A nanobody against a four-helix bundle from Flavobacteriaceae

The surface this nanobody covers is formed by helices of a four-helix bundle protein from Flavobacteriaceae. It is a mixed surface, with nonpolar and small side chains set among acidic and basic ones. All structures and binding effects described here are inferred by computation, and none has been observed.

The target, which may be one domain of a larger protein: MNTVSDVKIESHRRLCIVKDLNELSHWMTMLEWAIKELDHLCIIEKQLVKNASIPNKIHGLRRKIILSTAHFCKYEQELNTELDYGKTEYNISKAKVHEVKRQHYLACLNEHEHFKITLYGMLEKFQRK

The starting nanobody, numbered sequentially rather than by an antibody scheme: EVQLQESGGGLVQAGGSLRLSCAASGSITNFFKKGWYRQAPGKQREVVAVIFQRRYALYVDSVKGRFTISRDNAKNTVYLQMNSLKPEDTAVYYCNVKDYAGGYPREWGKGTLVTVSS

Here is the predicted structure of the unmutated complex.
């Protein structure tokens, strides 16, 4: 059926999925930058602070970020499939799934930021000879 | 707009190897994610492997240990080395990339057909 209502529903469905895909792309971009930053912080800590517990924490965070990125890649495939082949309207169930993914991303980012603040505190106490 | 062209597909017996190439018309250095995807007859397109700017890669479970994604930024090319091929690897293989600016959907190329005979 090709009513005006059906056209609006299809347009809304595609717009919402594209919005979700663009947000997800941003999340993966931010996690990639977090990995890059952890690699730099590892070098800085090793050269200046030399606290034995920090390398293990960095490795743990890096692993968590990579696992989260793998989950987001799977979700990206699901969204692309829904965009290309999906037949149902964008509903509250789809929005709830996206919100769960957003909370996963925010938790991951918050853990990364908390670690950085801790490391900055150690660096502030560092005195160069 | 960077254009992508897949090549290197063909017919191979089970246990064999193929190397796929994805040639880009311009620089791929600034794409944060580069990937290989495949679509088997009658199935939806699925991710096979992705490589990120920091050179870590993710693989679908069915190809781990057998396939390797890599890139050569100087040649603007992404590769997929496929070893120990199985009949279930038969599909059209596509490459795609994602930049930091976002933007969906990106168009798919024609792909390159890989046929693995038993």
């Amino acid at each position: 059926m090709n009513t005006v209502s059906d056209v609006k529903i299809e347009s809304h469905r595609r717009l919402c999925i594209v919005k979700d895909l663009n947000e997800l792309s941003h999340w993966m971009t931010m996690l990639e930058w977090a990995i890059k930053e952890l690699d730099h912080l590892c070098i800085i800590e090793k050269q200046l602070v030399k606290n034995a517990s920090i390398p293990n924490k960095i490795h743990g965070l890096r692993r968590k970020i990579i696992l989260s990125t793998a989950h987001f890649c799977k979700y990206e495939q699901e969204l692309n499939t829904e965009l290309d082949y999906g037949k149902t309207e964008y509903n509250i169930s789809k929005a709830k799934v996206h919100e769960v993914k957003r909370q996963h991303y925010l938790a991951c980012l918050n853990e990364h930021e908390h670690f950085k603040i801790t490391l900055y505190g150690m660096l502030e106490k560092f005195q160069r000879k | 707009e960077v254009q992508l062209q897949e090549s290197g597909g063909g017919l191979v017996q089970a246990g064999g190897s193929l190397r796929l190439s994805c040639a880009a018309s311009g620089s791929i250095t600034n794409f944060f994610k580069k990937g290989w995807y495949r679509q088997a007859p009658g199935k939806q397109r699925e991710v096979v492997a992705v490589i990120f700017q920091r050179r870590y890669a993710l693989y679908v479970d069915s190809v781990k240990g057998r396939f390797t994604i890599s890139r050569d930024n100087a040649k603007n090319t992404v590769y997929l080395q496929m070893n120990s091929l199985k009949p279930e690897d038969t599909a059209v293989y596509y490459c795609n990339v994602k930049d930091y600016a976002g933007g969906y959907p990106r168009e798919w190329g024609k792909g390159t057909l890989v046929t693995v005979s038993s």

In the starting model, the binder's CDR2 lies across two helical stretches of the target. Its R54 and Y56 gather around the target's E32 and I35, while its F52 and L58 cover the target's T69 and C73. CDR1 supplies F32 and K33, and CDR3 supplies Y100 and Y104. The framework also takes part, meeting the target's Q77 and Y85. Each variant is made from the best design so far and compared with it.

The first variant combines L58I in CDR2 with Y104G in CDR3. In the model, the pair renders the binder about as sticky toward the target as before. L58 rests against the target's T69, A70 and C73, and isoleucine, which branches closer to the backbone, keeps only T69 and A70. Glycine gives up the tyrosine's contact with the target's L21 and its hydrogen bond to E76. These contacts appear to count for little here, though the edits are not tested separately. Neither is kept.

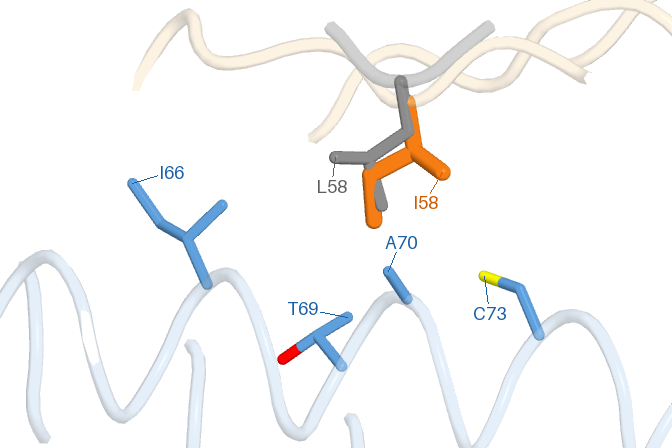
L58I near the target's I66, T69, A70 and C73, with the old side chain in gray, the new one in orange and target residues in blue. In every panel, a dashed line is a polar contact in that particular model; the text counts only contacts that most of the models share.

The next variant pairs Q53W in CDR2 with G103Y in CDR3. There is reason to expect that they make binding neither stronger nor weaker. Both old residues only graze the target. The tryptophan lies against the target's E32 and W33, and the tyrosine forms a hydrogen bond to its E76. Other contacts shift, with the binder's F32 leaving the target's M28 for E32 and the binder's R54 no longer resting on E32. The added bulk may rearrange the interface more than it strengthens it, and the starting design stays.

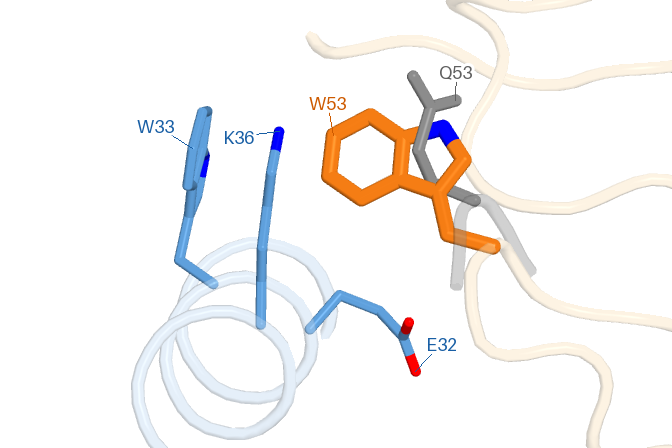
Q53W with the target's E32, W33 and K36.

With K33R in CDR1, predicted binding weakens. The binder's K33 forms a salt bridge with the target's E76, and the arginine variant cannot be placed reliably on the target. Because both side chains are positive, charge alone does not account for the result. The broad, flat tip of arginine may fit poorly where lysine's compact amino group sits. K33 is retained.

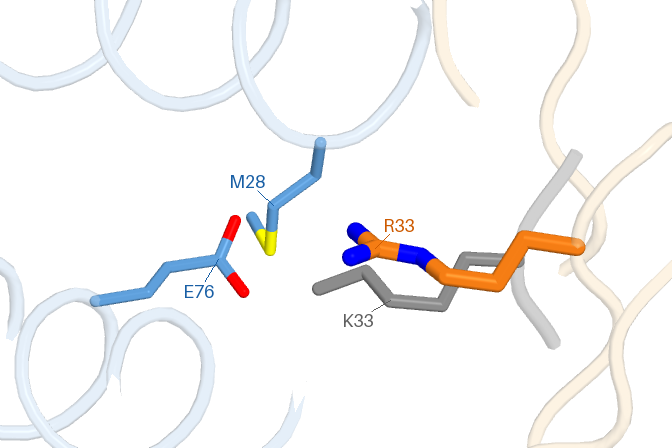
K33R with the target's M28 and E76.

The mutant carrying F32H in CDR1 and F52Y in CDR2 looks, by prediction, like a step backward. The binder's F32 lies on the target's M28, and its F52 on T69 and C73. After the edits, the model finds no convincing bound arrangement. Both changes put polar atoms into a nonpolar ring, which can be costly if they are buried without hydrogen-bond partners. Either could be responsible, and both are dropped.

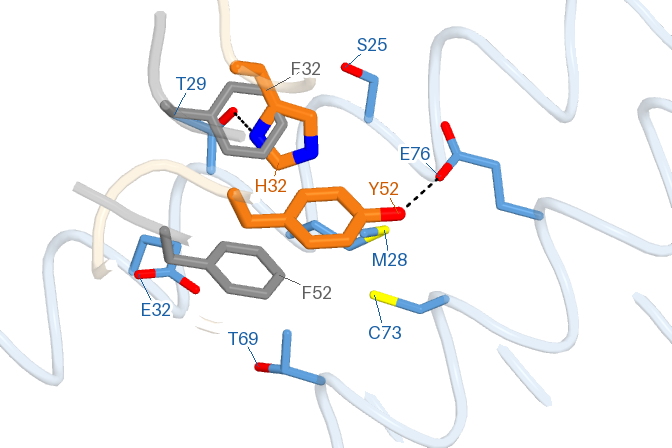
F52Y and F32H with the target's S25, M28, T29, E32, T69, C73 and E76.

Another variant joins Y100L and Y104G, both in CDR3. The model has them rendering the binder less sticky toward the target. Y100 lies against the target's T29 and W33, and Y104 meets its L21 and E76. Without these rings, the binder's position becomes uncertain. Y104G is tolerated alongside L58I, so suspicion falls on Y100L, whose branched side chain lacks a flat aromatic face. The cost could also come from losing both tyrosines at once, and both stay.

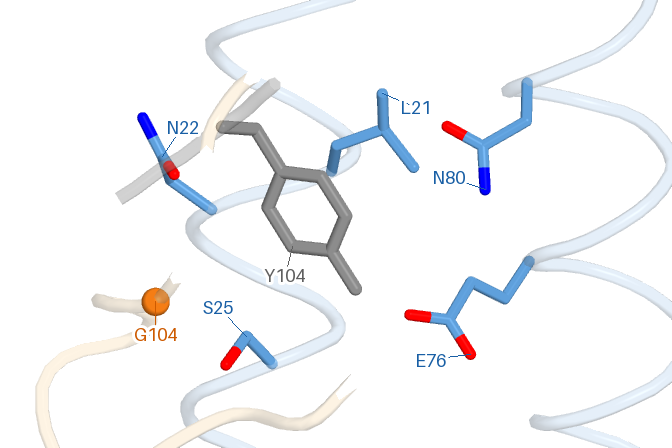
Y104G, with the variant laid onto the earlier design's pose, beside the target's L21, N22, S25, E76 and N80.

The single edit L58Y in CDR2 is expected to make binding much stronger. Leucine covers the target's T69, A70 and C73, whereas tyrosine covers A70, C73 and K74, farther along the helix. Small side chains such as alanine and cysteine leave room for a flat ring, and the hydrocarbon stem of a lysine offers it more surface, which plausibly explains the gain. The binder's framework R45 also acquires a backbone hydrogen bond with the target's Q77. This variant becomes the best design so far, and Y58 is carried forward.

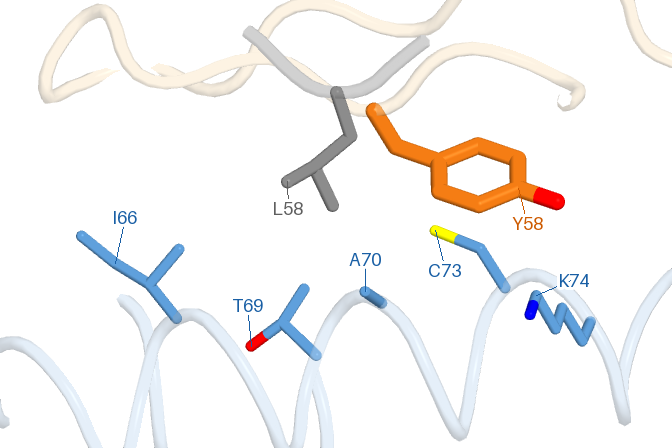
L58Y with the target's I66, T69, A70, C73 and K74.

With F52W and Y56M, both in CDR2, modelled binding weakens sharply. F52 sits on the target's T69 and C73, while Y56 forms a hydrogen bond to its E32 and lies against I35, I66 and T69. The variant has no dependable placement. Tryptophan may be too large for the space, and methionine has neither the ring nor the hydroxyl of tyrosine. Their effects cannot be separated, and both are discarded.

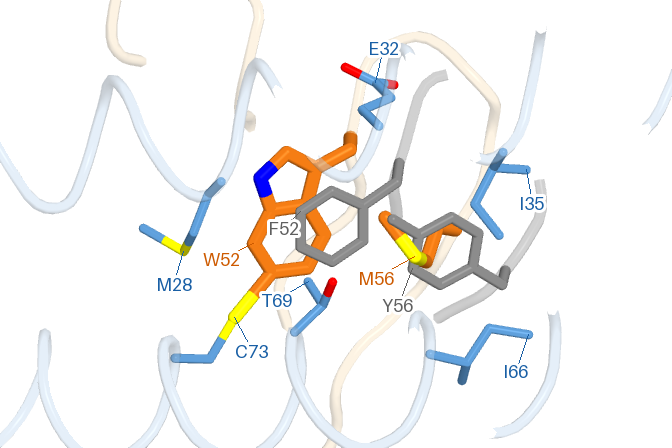
Y56M and F52W with the target's M28, E32, I35, I66, T69 and C73.

The mutant with F32S in CDR1 and G102S in CDR3 looks like a step backward in the calculation. The binder's F32 now covers the target's M28 and T29, but serine only brushes T29 and E32. Position 102 has no lasting contact with either side chain. Lost nonpolar surface at position 32 is the likelier cause, although replacing a glycine can also restrict a loop. Neither edit is kept.

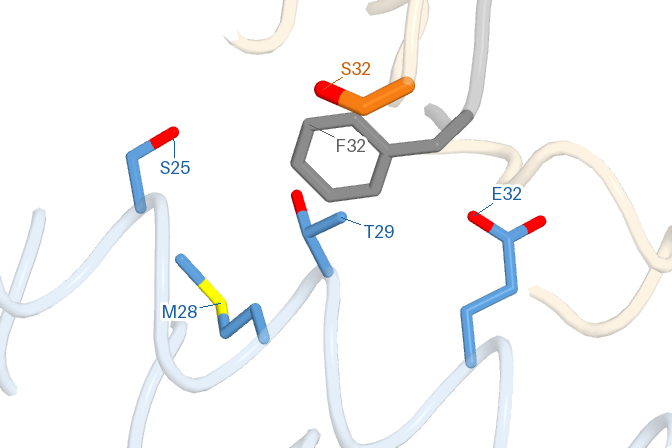
F32S with the target's S25, M28, T29 and E32.

In the model, F52H in CDR2 renders the binder far less sticky toward the target. Phenylalanine lies over the target's T69 and C73, and with histidine the complex can no longer be modelled with confidence. This edit stands alone, so the loss belongs to position 52. Together with the tyrosine and tryptophan variants, it suggests a site suited to a nonpolar ring of phenylalanine's size. F52 stays.

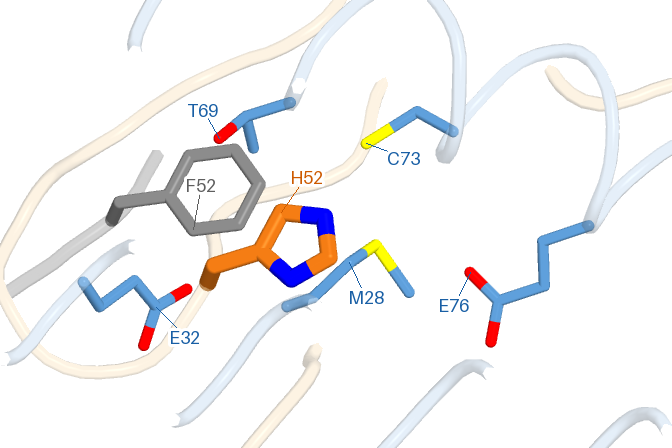
F52H with the target's M28, E32, T69, C73 and E76.

There is reason to expect that Y58R in CDR2 makes binding much weaker. The tyrosine spans the target's A70, C73 and K74, and the arginine variant settles into no trustworthy position. Arginine is long enough to reach, but it would bring a positive charge to a largely nonpolar patch beside a lysine. Length is apparently no substitute for an uncharged, hydrophobic surface. Y58 stays.

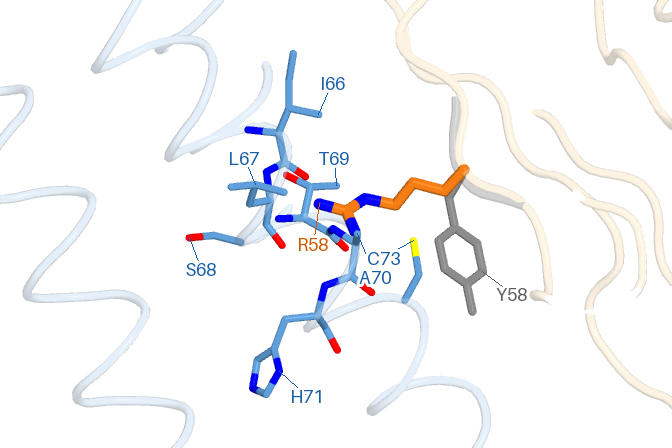
Y58R, with the variant laid onto the earlier design's pose, beside the target's I66, L67, S68, T69, A70, H71 and C73.

With F32P in CDR1, computed binding weakens. Phenylalanine reaches the target's M28 and T29, whereas proline keeps no consistent contact. Its short ring folds back onto the backbone and may also reshape the loop. Along with the histidine and serine variants, this points to a need for a large nonpolar side chain at binder position 32. The edit is dropped.

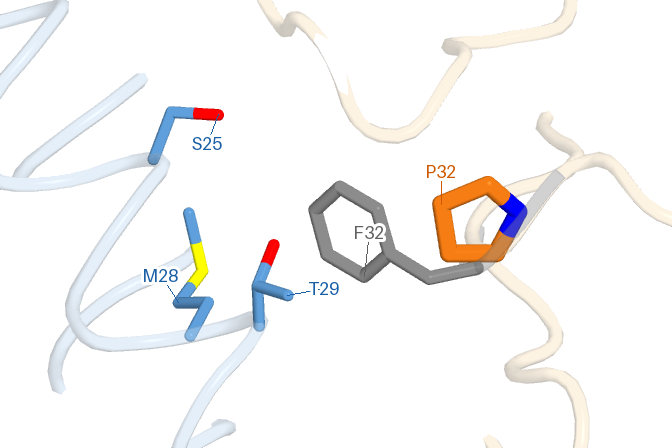
F32P with the target's S25, M28 and T29.

The mutant with Q53Y and R54H in CDR2 is predicted to be a long step backward. Both positions keep their backbone hydrogen bonds to the target's E32. The tyrosine leans on the target's K36 instead of E32. The histidine adds a hydrogen bond to E32 but loses the arginine's contact with K36 and its salt bridge to D39. Nearby, the binder's F52 comes to touch E32, while its Y56 loses both I35 and the hydrogen bond to E32. Adjacent rings may unsettle the loop, but no single change can be blamed. Both edits are left behind.

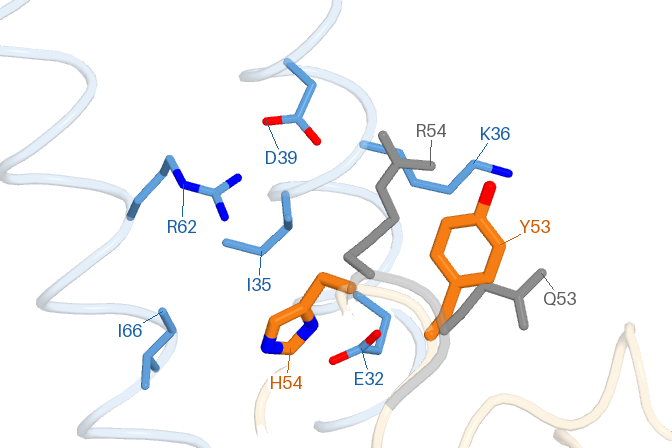
R54H and Q53Y with the target's E32, I35, K36, D39, R62 and I66.

In the model, Y104F in CDR3 leaves the binder about as sticky toward the target as it was. In the best design so far, Y104 only skims the target's V18 and N22, and phenylalanine makes no persistent contact. The hydroxyl seems to matter little, in keeping with the tolerance of glycine in the first variant. Y104 remains.

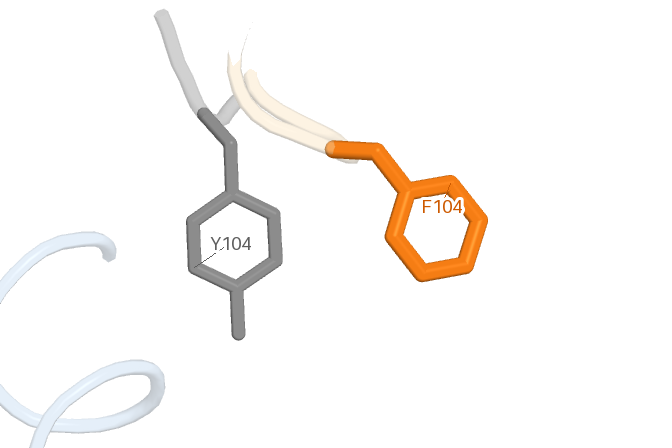
Y104F, with the old binder laid onto the new pose and no target residue close enough to be drawn.

Y58N in CDR2 can be expected to make binding much weaker. The ring's contacts with the target's A70, C73 and K74 give way to a complex too uncertain to interpret. Asparagine is uncharged, so repulsion cannot be the whole story at this position. It is probably too short and polar to cover a patch that accepts leucine and isoleucine and favors tyrosine. The edit is not kept.

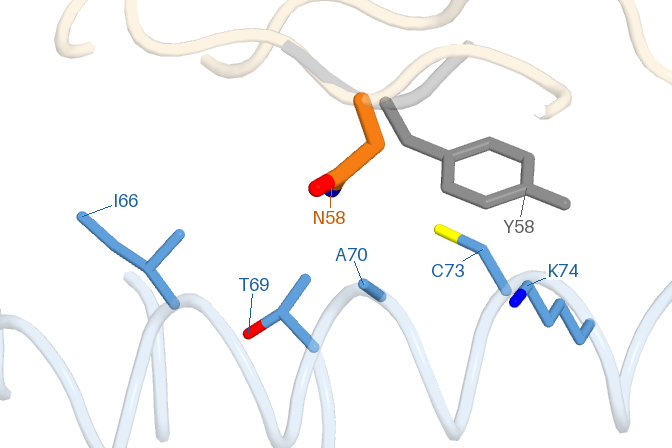
Y58N with the target's I66, T69, A70, C73 and K74.

With F31I in CDR1 and R54N in CDR2, predicted binding improves. Neither side chain at position 31 holds a contact with the target. Asparagine at 54 keeps the backbone hydrogen bond to the target's E32 and still lies against E32 and K36, but gives up I35 and the salt bridge to D39. Elsewhere, the binder's R45 gains a salt bridge with the target's D84 and a backbone hydrogen bond with Y85. The binder's F32 moves from the target's M28 and T29 to S25, and its Q53 no longer rests on E32.

The local contacts do not explain the gain, which may come from a slight reseating of the binder. Since this variant also lacks the bridge to D39, that loss alone is unlikely to explain the R54H variant's result. Neither edit can take sole credit, and both pass into the new best design so far.

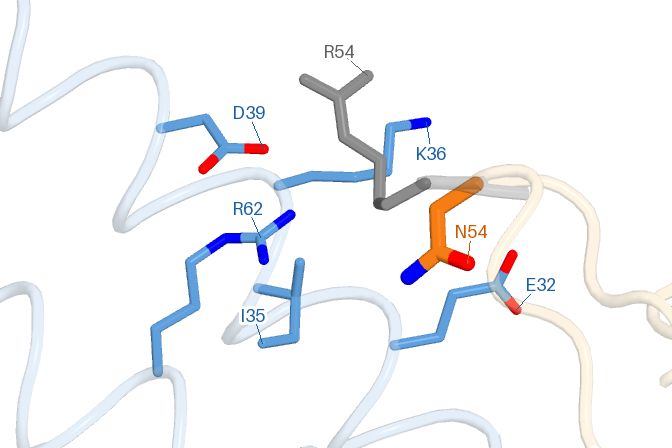
R54N with the target's E32, I35, K36, D39 and R62.

Made on this new background, the Y58N mutant looks like a large step backward in predicted binding. Y58 still covers the target's A70, C73 and K74, and asparagine again leaves the binder without a credible placement. The changes at positions 31 and 54 do not appear to relieve the need for a hydrophobic side chain here. Y58 is retained.

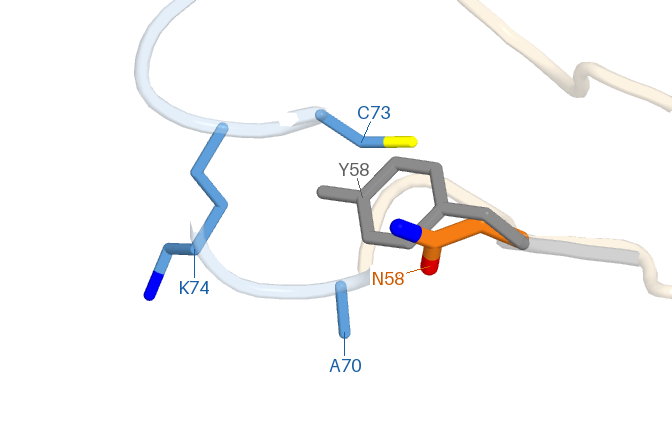
Y58N with the target's A70, C73 and K74.

The best design overall carries F31I, R54N and L58Y. It is predicted to bind far better than the starting nanobody, and its interface is modelled with confidence.

Its sequence: EVQLQESGGGLVQAGGSLRLSCAASGSITNIFKKGWYRQAPGKQREVVAVIFQNRYAYYVDSVKGRFTISRDNAKNTVYLQMNSLKPEDTAVYYCNVKDYAGGYPREWGKGTLVTVSS

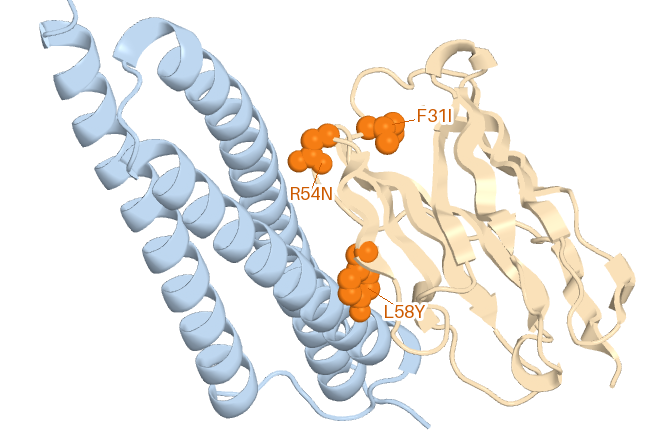
The whole final complex, with the target in pale blue, the binder in pale orange and the side chains that differ from the start as orange spheres.

The predictions favor a binder that lays aromatic rings on the target's helix from T69 to K74. Tyrosine at binder position 58 suits A70, C73 and K74 better than leucine, while arginine and asparagine there are strongly disfavored. Position 52 favors phenylalanine, which in the final model spans the target's M28, T69 and C73, and histidine should be avoided. Position 33 favors lysine over arginine opposite the target's E76. Position 32 appears to need a large nonpolar side chain, with proline a poor choice. The tyrosines at 56 and 100 are worth keeping, though that evidence comes only from paired edits.

Around the target's E32, the favored design keeps the backbone hydrogen bonds of positions 53 and 54, with asparagine at 54 accompanied by isoleucine at 31. It does without a salt bridge to D39, and the combination of tyrosine at 53 with histidine at 54 is best avoided. Framework contacts with the target's Q77, D84 and Y85 complete the modelled interface, although no edit probes them directly. Position 104 appears forgiving, and added bulk at 53 and 103 together brings no predicted advantage.